The target was an orphan protein with this sequence: MKSPIKRILTLALVSFLTACSTQITLDDVLPQQKLDRTVYLRGDFTLWDAEPQYQFTQVARSLYQAEVKFSMPGKVYEFKIADADFSEGYNCGYSDTQPAGQSLTLGQAVTADCNTIYNYFSYTPAIKGTYIVSIDYSNYDKPQVTITKK

The starting minibinder had this sequence: QLEQLRRQFQELGQQFYAYADEYQELKRQNAELKAQGGPGEFAEEIEELDEQIAEIKAEHVQMGQQREELDAQIDELERQQAQQ

In silico complex, binder last:
């Protein structure tokens, strides 16, 4: 083997190709935190039906969001985050271990229980407007639910 | 006039959101009958529940449209007051 320069150049090219490979974001190669079904914001405002306009969309690796207009300041709105069938793992409300999490506070995340038949979230808007309900699946065992104002 | 519209909007809203529990109970009863004997054995009861479910859904849609119109009237009046 008479070409140490060719070996060095080959190693440099491999290192450059490795550097190019690391320029692909980790999000491109890591398993996506993608739900295997459509999930909806379902509440008193939909008769608890799954409606296309309240479908959660993926906005980041583990983050899903749905928009809702609350037109009645002071009304306690009630809702769940669920698939069309209220399936196990896709039927989310407040956790019985954190019952204060039923009443959402603007910008404050709470842990959801996604295996609850009866528990739902509530929110009482101070002002009329469009709100964003977010669920973060970074830890599938402890999804984090937040409401913010758009 | 604005306070009257706000009261109407709130009253219509109370009716609009009050359907949710009844609607879900009818859907639960319908699913139970389908699971116990399906459309053959409970066909008339399932059809009656389907009709009630459809009626509530239609009323909810109509009330939603009325609420949107009323909300727009309230927004316009509030905007006019803010321009004083």
């Amino acid at each position: 083997m008479k070409s140490p320069i060719k070996r060095i150049l080959t190693l440099a090219l491999v290192s450059f190709l490795t550097a190019c490979s690391t320029q692909i974001t980790l999000d491109d190669v890591l398993p996506q935190q993608k739900l295997d079904r459509t999930v909806y914001l379902r509440g008193d405002f939909t008769l608890w039906d799954a409606e296309p306009q309240y479908q959660f969309t993926q906005v980041a690796r583990s983050l899903y969001q749905a928009e809702v207009k609350f037109s009645m300041p002071g009304k306690v709105y009630e809702f769940k985050i669920a698939d069309a069938d209220f399936s196990e793992g896709y039927n989310c409300g407040y956790s019985d271990t954190q019952p204060a999490g039923q009443s959402l506070t603007l910008g404050q995340a709470v842990t959801a229980d996604c295996n609850t038949i009866y528990n739902y979230f509530s929110y009482t808007p101070a002002i009329k407007g469009t709100y964003i309900v977010s669920i973060d699946y970074s830890n599938y065992d402890k999804p984090q639910v937040t409401i913010t104002k758009k | 006039q604005l306070e009257q519209l706000r009261r109407q909007f709130q009253e219509l809203g109370q009716q609009f959101y009050a359907y949710a529990d009844e609607y879900q109970e009818l859907k639960r009863q319908n699913a139970e009958l389908k699971a116990q004997g399906g459309p053959g054995e409970f066909a008339e009861e399932i059809e009656e529940l389907d009709e009630q479910i459809a009626e509530i859904k239609a009323e909810h849609v109509q009330m939603g449209q009325q609420r949107e119109e009323l909300d727009a009237q309230i927004d316009e009046l509030e905007r006019q007051q803010a321009q004083q």

All structures and changes in binding described here were computed, not measured.

The first step, Y17→S in helix 1 of the binder, was a large predicted loss for binding. The tyrosine had rested against target D44, F45, M72, K75 and Y77, whereas serine offered only a hydrogen bond to K75. Binder Q10 and A20 lost their packing too. Serine was presumably too small to cover this patch, and the starting design remained the parent sequence.

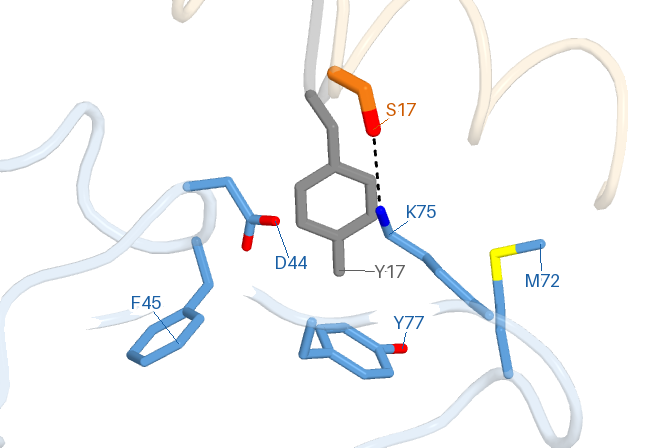
Y17→S beside target D44, F45, M72, K75 and Y77, with the old side chain gray, the new one orange and the target residues blue. Throughout, dashed lines are the polar contacts of just the one model drawn; some don't hold up in repeat predictions, and the text doesn't count them.

With Y17→L, the modelled hold of the binder on the target loosened, though less than with serine. Leucine still reached target D44, F45, K75 and Y77 but missed M72, suggesting that it could replace only part of the ring's broad surface.

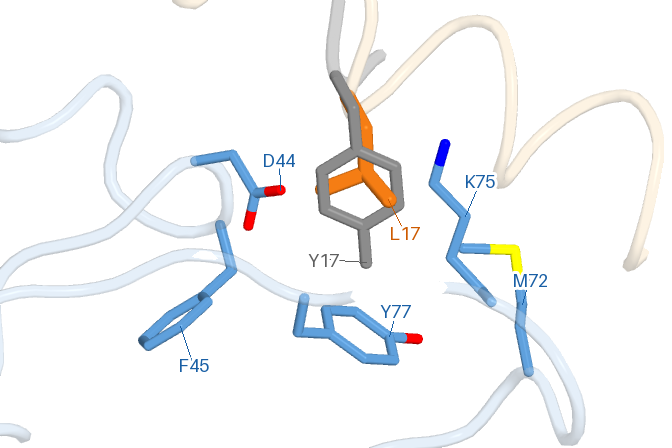
Y17→L among target D44, F45, M72, K75 and Y77.

The Y23→E variant was predicted to bind much less strongly. This helix 1 tyrosine had lain against target L47 and D49 and hydrogen-bonded to the latter. Glutamate only grazed L47, and contacts shifted elsewhere along both helices. Losing the ring while placing a negative charge near target D49 was a likely cause.

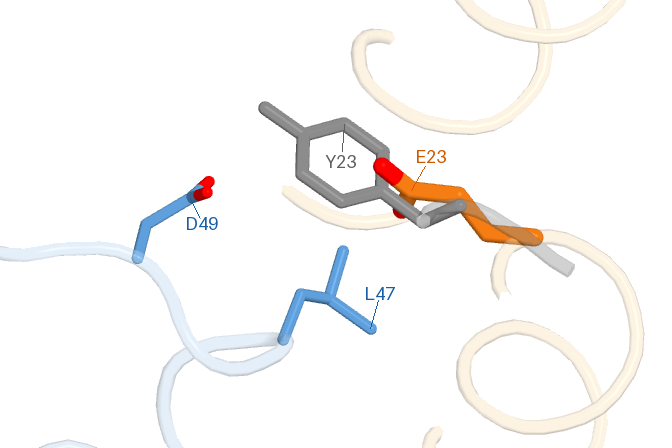
Y23→E with target L47 and D49.

Computed binding with D71→Y worsened sharply. From helix 2, the aspartate had formed salt bridges with target K69 and K128. Tyrosine leaned on target S71 and K128 instead, and this packing was apparently a poor substitute for a charge complementary to the lysines.

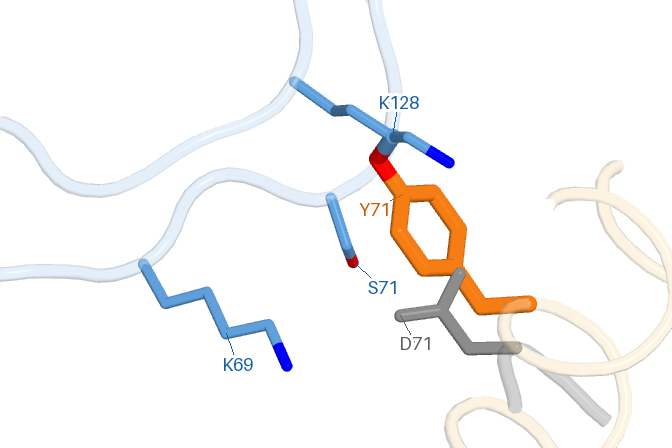
D71→Y near target K69, S71 and K128.

Our calculations indicated that R67→P strongly disfavored complex formation. The arginine had only brushed target M72, and proline made no lasting contact, so little was lost directly. Proline lacks the backbone NH needed for helical hydrogen bonding and may have distorted helix 2. Elsewhere, binder A20 left target L47, while binder K57 gained a hydrogen bond to the backbone of target T46.

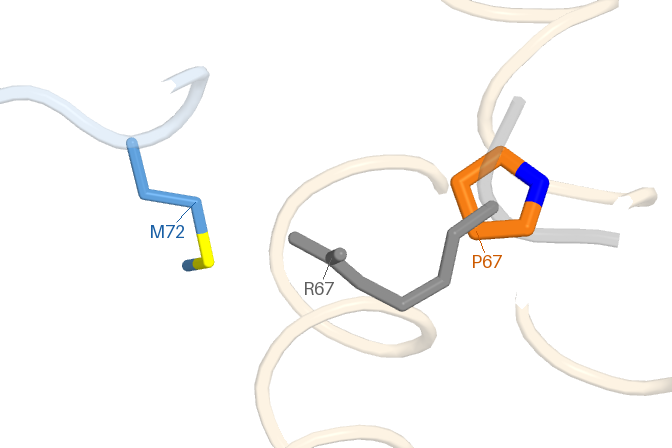
R67→P with target M72.

Per the model, binding after H60→V moved neither up nor down to any real extent, and the parent sequence was kept. Valine at this helix 2 position sat against target L47 as histidine had, so the imidazole ring seemed dispensable for that contact.

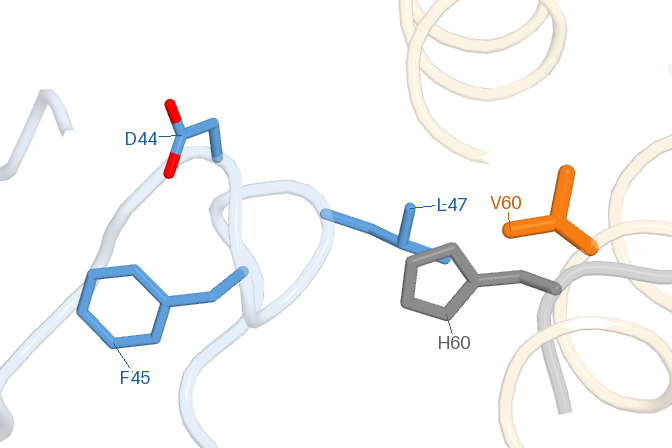
H60→V beside target D44, F45 and L47.

Y23→W was a predicted loss for binding. Tryptophan preserved the packing against target L47 and D49, but exchanged the hydrogen bond to D49 for one to the L47 backbone. Binder Q24 lost its own bond to that backbone, and binder A20 lost contact with L47. The larger ring may have been accommodated at its neighbors' expense.

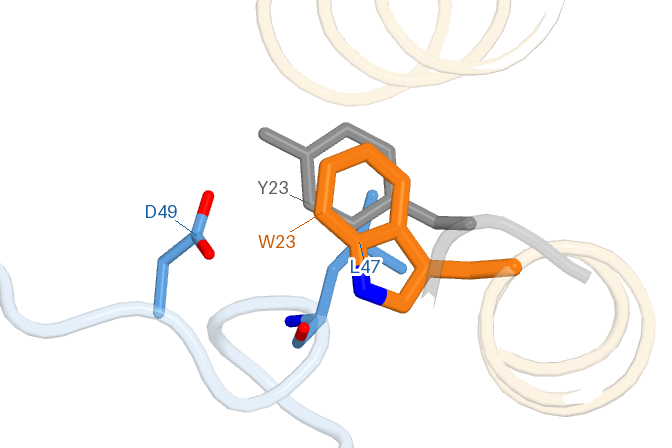
Y23→W next to target L47 and D49.

With D75→Y, the binder's computed grip loosened. This helix 2 aspartate had made a salt bridge with target K128, while tyrosine found no stable partner. Again the lysine appeared better served by an acid than by an aromatic ring, although the penalty was smaller than at binder position 71.

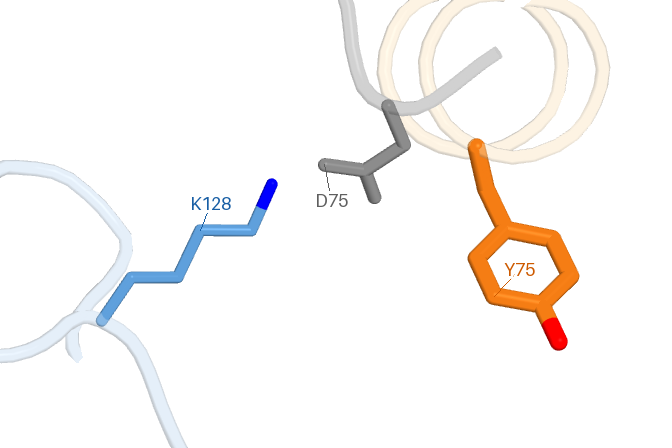
D75→Y with target K128.

The H60→M variant was expected to bind far less strongly. Histidine had contacted target L47, but the methionine variant could not be placed reliably on the target, leaving no new contacts to interpret. Since valine had been tolerated, side-chain shape or flexibility probably mattered beyond hydrophobicity alone.

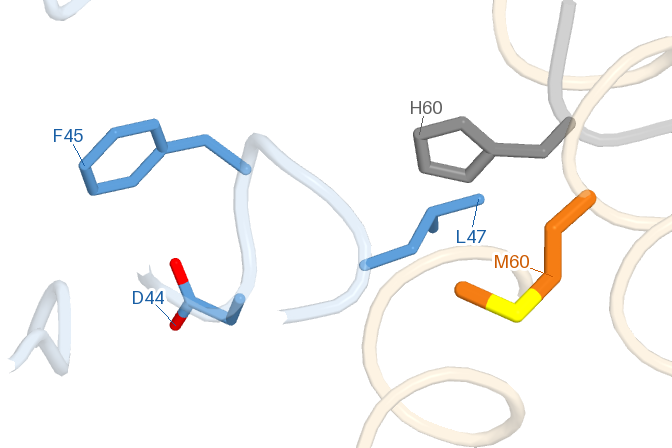
H60→M with target D44, F45 and L47.

Predicted binding with F16→I worsened. This helix 1 residue had been at the edge of contact with target F45, and isoleucine was similarly marginal against target L47. Binder R67 gained packing on target M72 as binder Q10 lost it. These small changes did not clearly explain the result.

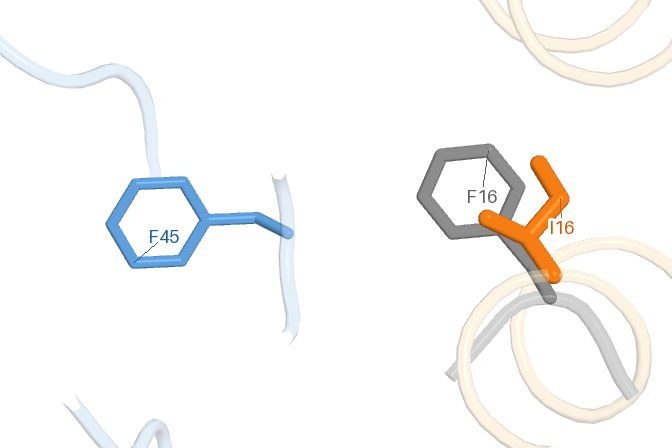
F16→I near target F45.

The calculations indicated that Y19→V was roughly neutral toward complex formation. Both side chains merely skimmed target L47 from helix 1, so this tyrosine seemed to contribute little to the interface. The mutation was not kept, and the parent sequence was still the starting design.

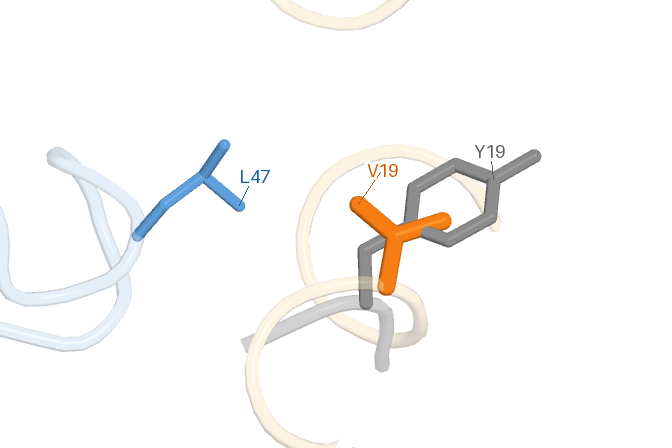
Y19→V with target L47.

In the model, binding after H60→L moved upward, and this variant became the parent sequence. Leucine met target L47 as histidine had, but binder F16 and K57 now packed against L47 too, and binder D71 gained a hydrogen bond to target S71. In exchange, binder Q10, Y17 and A20 lost contact with target M72, Y77 and D44, respectively.

Leucine may have fitted the nonpolar cluster around target L47 better than the shorter valine or the longer, more flexible methionine. The neutral valine variant had shown the same losses and the same bond to target S71, which pointed to the added L47 packing as the useful difference.

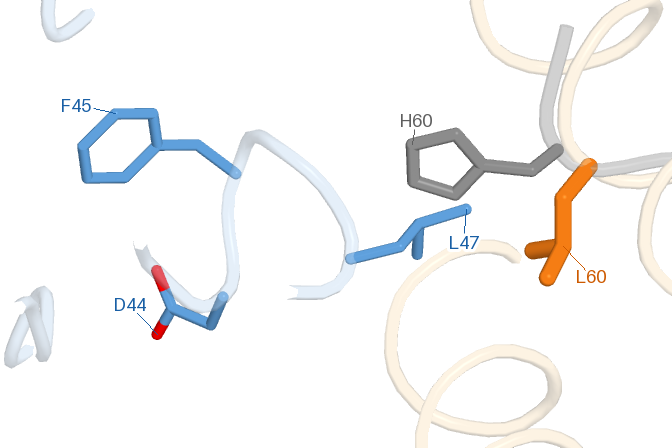
H60→L alongside target D44, F45 and L47.

D71→K, made on the new parent sequence, was a large computed loss for binding. The aspartate had paired with target K69 and K128 and hydrogen-bonded to target S71. The variant gave no trustworthy bound arrangement, but repulsion between the new lysine and the target's lysines was a plausible cause. Together with the tyrosine result, this argued for a negative charge here.

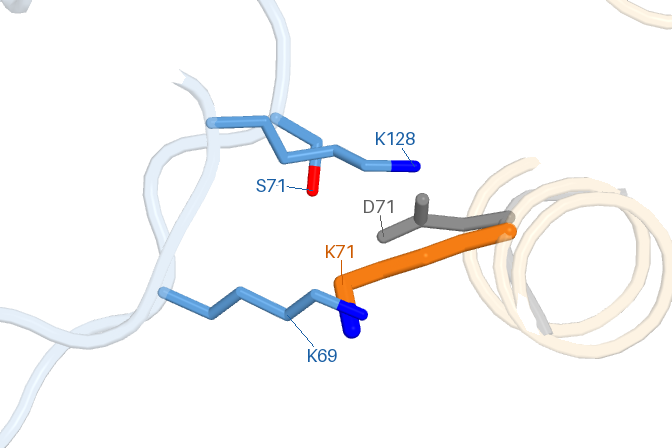
The D71→K variant laid onto the earlier design's pose, with target K69, S71 and K128.

With R67→M, the predicted hold on the target tightened, and the mutation joined H60→L in the parent sequence. Methionine, like arginine, made only glancing contact with target M72, so the contacts did not account for the gain. Unlike proline, methionine suits a helix, and it may have helped by removing a charge near a nonpolar target residue while keeping helix 2 intact.

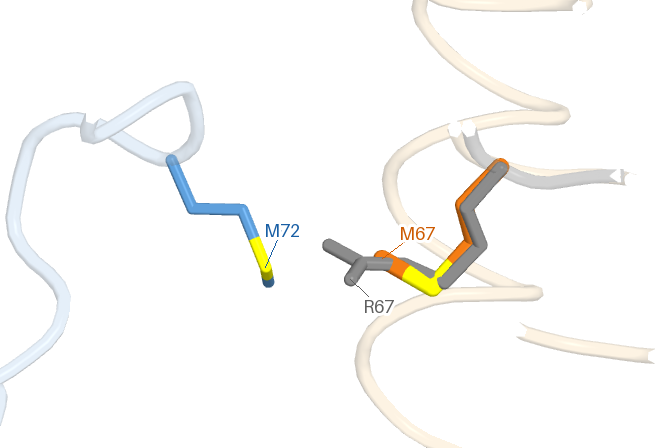
R67→M beside target M72.

The Y17→M variant was predicted to bind much less strongly than this doubly mutated parent sequence. There the tyrosine covered target D44, F45, M72 and K75, whereas with methionine no dependable complex emerged. A flexible chain presumably could not reproduce the ring's flat packing face.

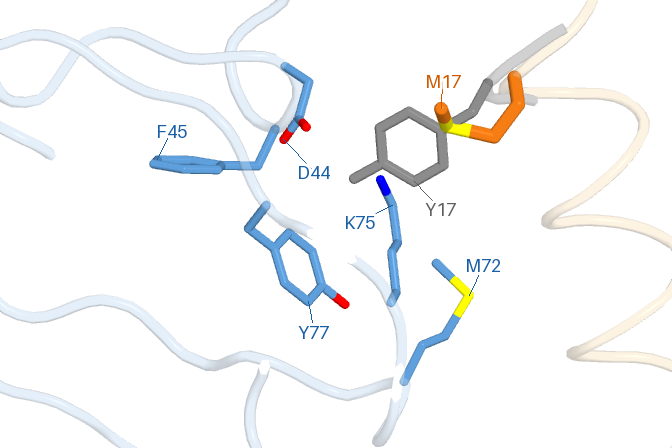
Y17→M among target D44, F45, M72, K75 and Y77.

Modelled binding with Y17→R also worsened greatly, and the binder's placement was too uncertain to assign contacts. Arginine had ample length, but it would have brought a positive charge close to target K75 and probably suited target F45 and M72 less well than the ring had.

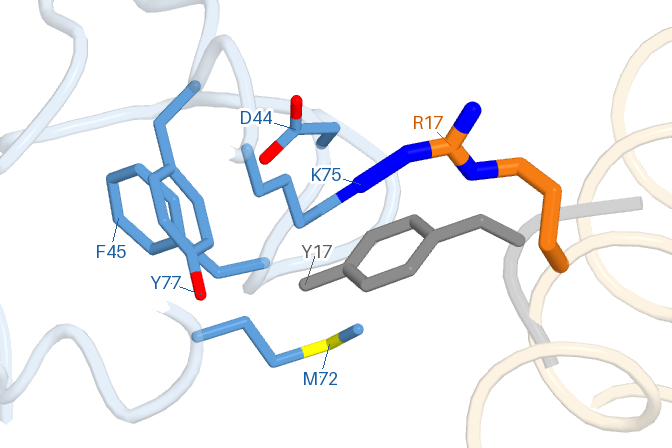
Y17→R with target D44, F45, M72, K75 and Y77.

Our calculations indicated that Y17→Q strongly disfavored the complex, again without a well-defined binding mode. Glutamine can form hydrogen bonds as tyrosine can, but offers much less nonpolar surface. Every replacement tried here had removed the aromatic ring, making that the likeliest common cause of the losses.

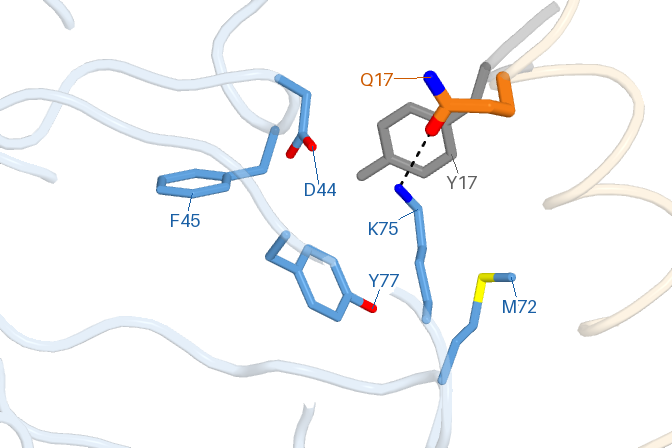
Y17→Q near target D44, F45, M72, K75 and Y77.

Per the model, binding after E68→D stayed about level with the parent sequence, which was retained. Neither acid made a persistent contact with the target from this helix 2 position, so shortening the side chain while keeping its charge probably had little to disturb.

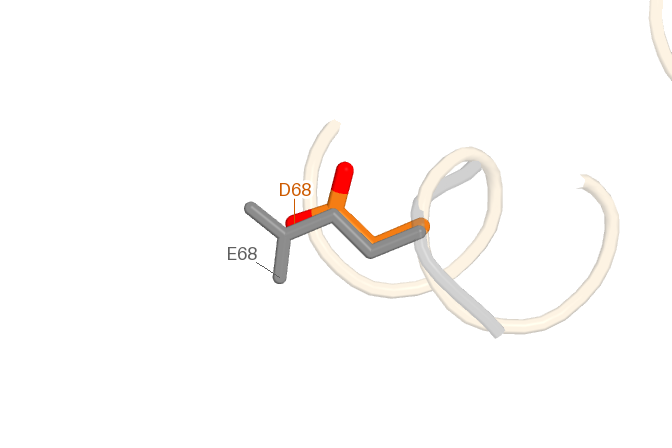
E68→D, with no target residue close enough to be drawn.

F16→L was a large predicted loss for binding and was not kept. In the parent sequence, phenylalanine rested on target L47, while the leucine variant could not be positioned with confidence. Isoleucine had also fared poorly in the starting design, so the ring may have supplied packing, against the target or within the binder, that neither aliphatic side chain could.

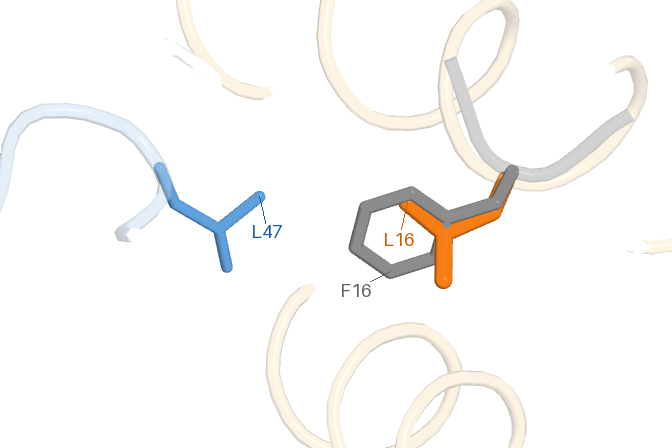
F16→L with target L47.

The best design carried H60→L + R67→M and was predicted to bind far better than the start. Its sequence was: QLEQLRRQFQELGQQFYAYADEYQELKRQNAELKAQGGPGEFAEEIEELDEQIAEIKAELVQMGQQMEELDAQIDELERQQAQQ

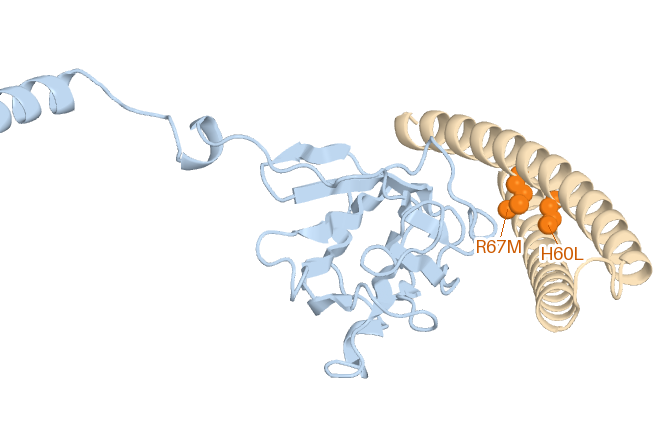
The whole final complex, with the target pale blue, the binder pale orange and the side chains changed by H60→L + R67→M as orange spheres.

Taken together, the predictions favored a binder that surrounded target L47 with nonpolar surface. In the confidently modelled final complex, binder F16, Y23, K57 and L60 all met that residue. Binder Q24 hydrogen-bonded to its backbone and lay against target W48, while binder K57 also formed a salt bridge with target D49. Nearby, binder Y17 covered target D44, F45, M72 and K75, and binder F9 met target S71 and M72. Binder D71 and D75 each paired with target K69 and K128.

Among the side chains tried on the binder, the predictions favored phenylalanine at 16, tyrosine at 17 and 23, leucine at 60, methionine at 67 and aspartate at 71 and 75. Positions 19 and 68 tolerated the mutation tried at each, and F9, Q24 and K57 were never varied. The changes predicted to be worth avoiding were removing the ring at 16 or 17, putting an acid or a larger ring at 23, methionine at 60 or proline at 67, and losing or reversing the negative charge that faced target K69 and K128.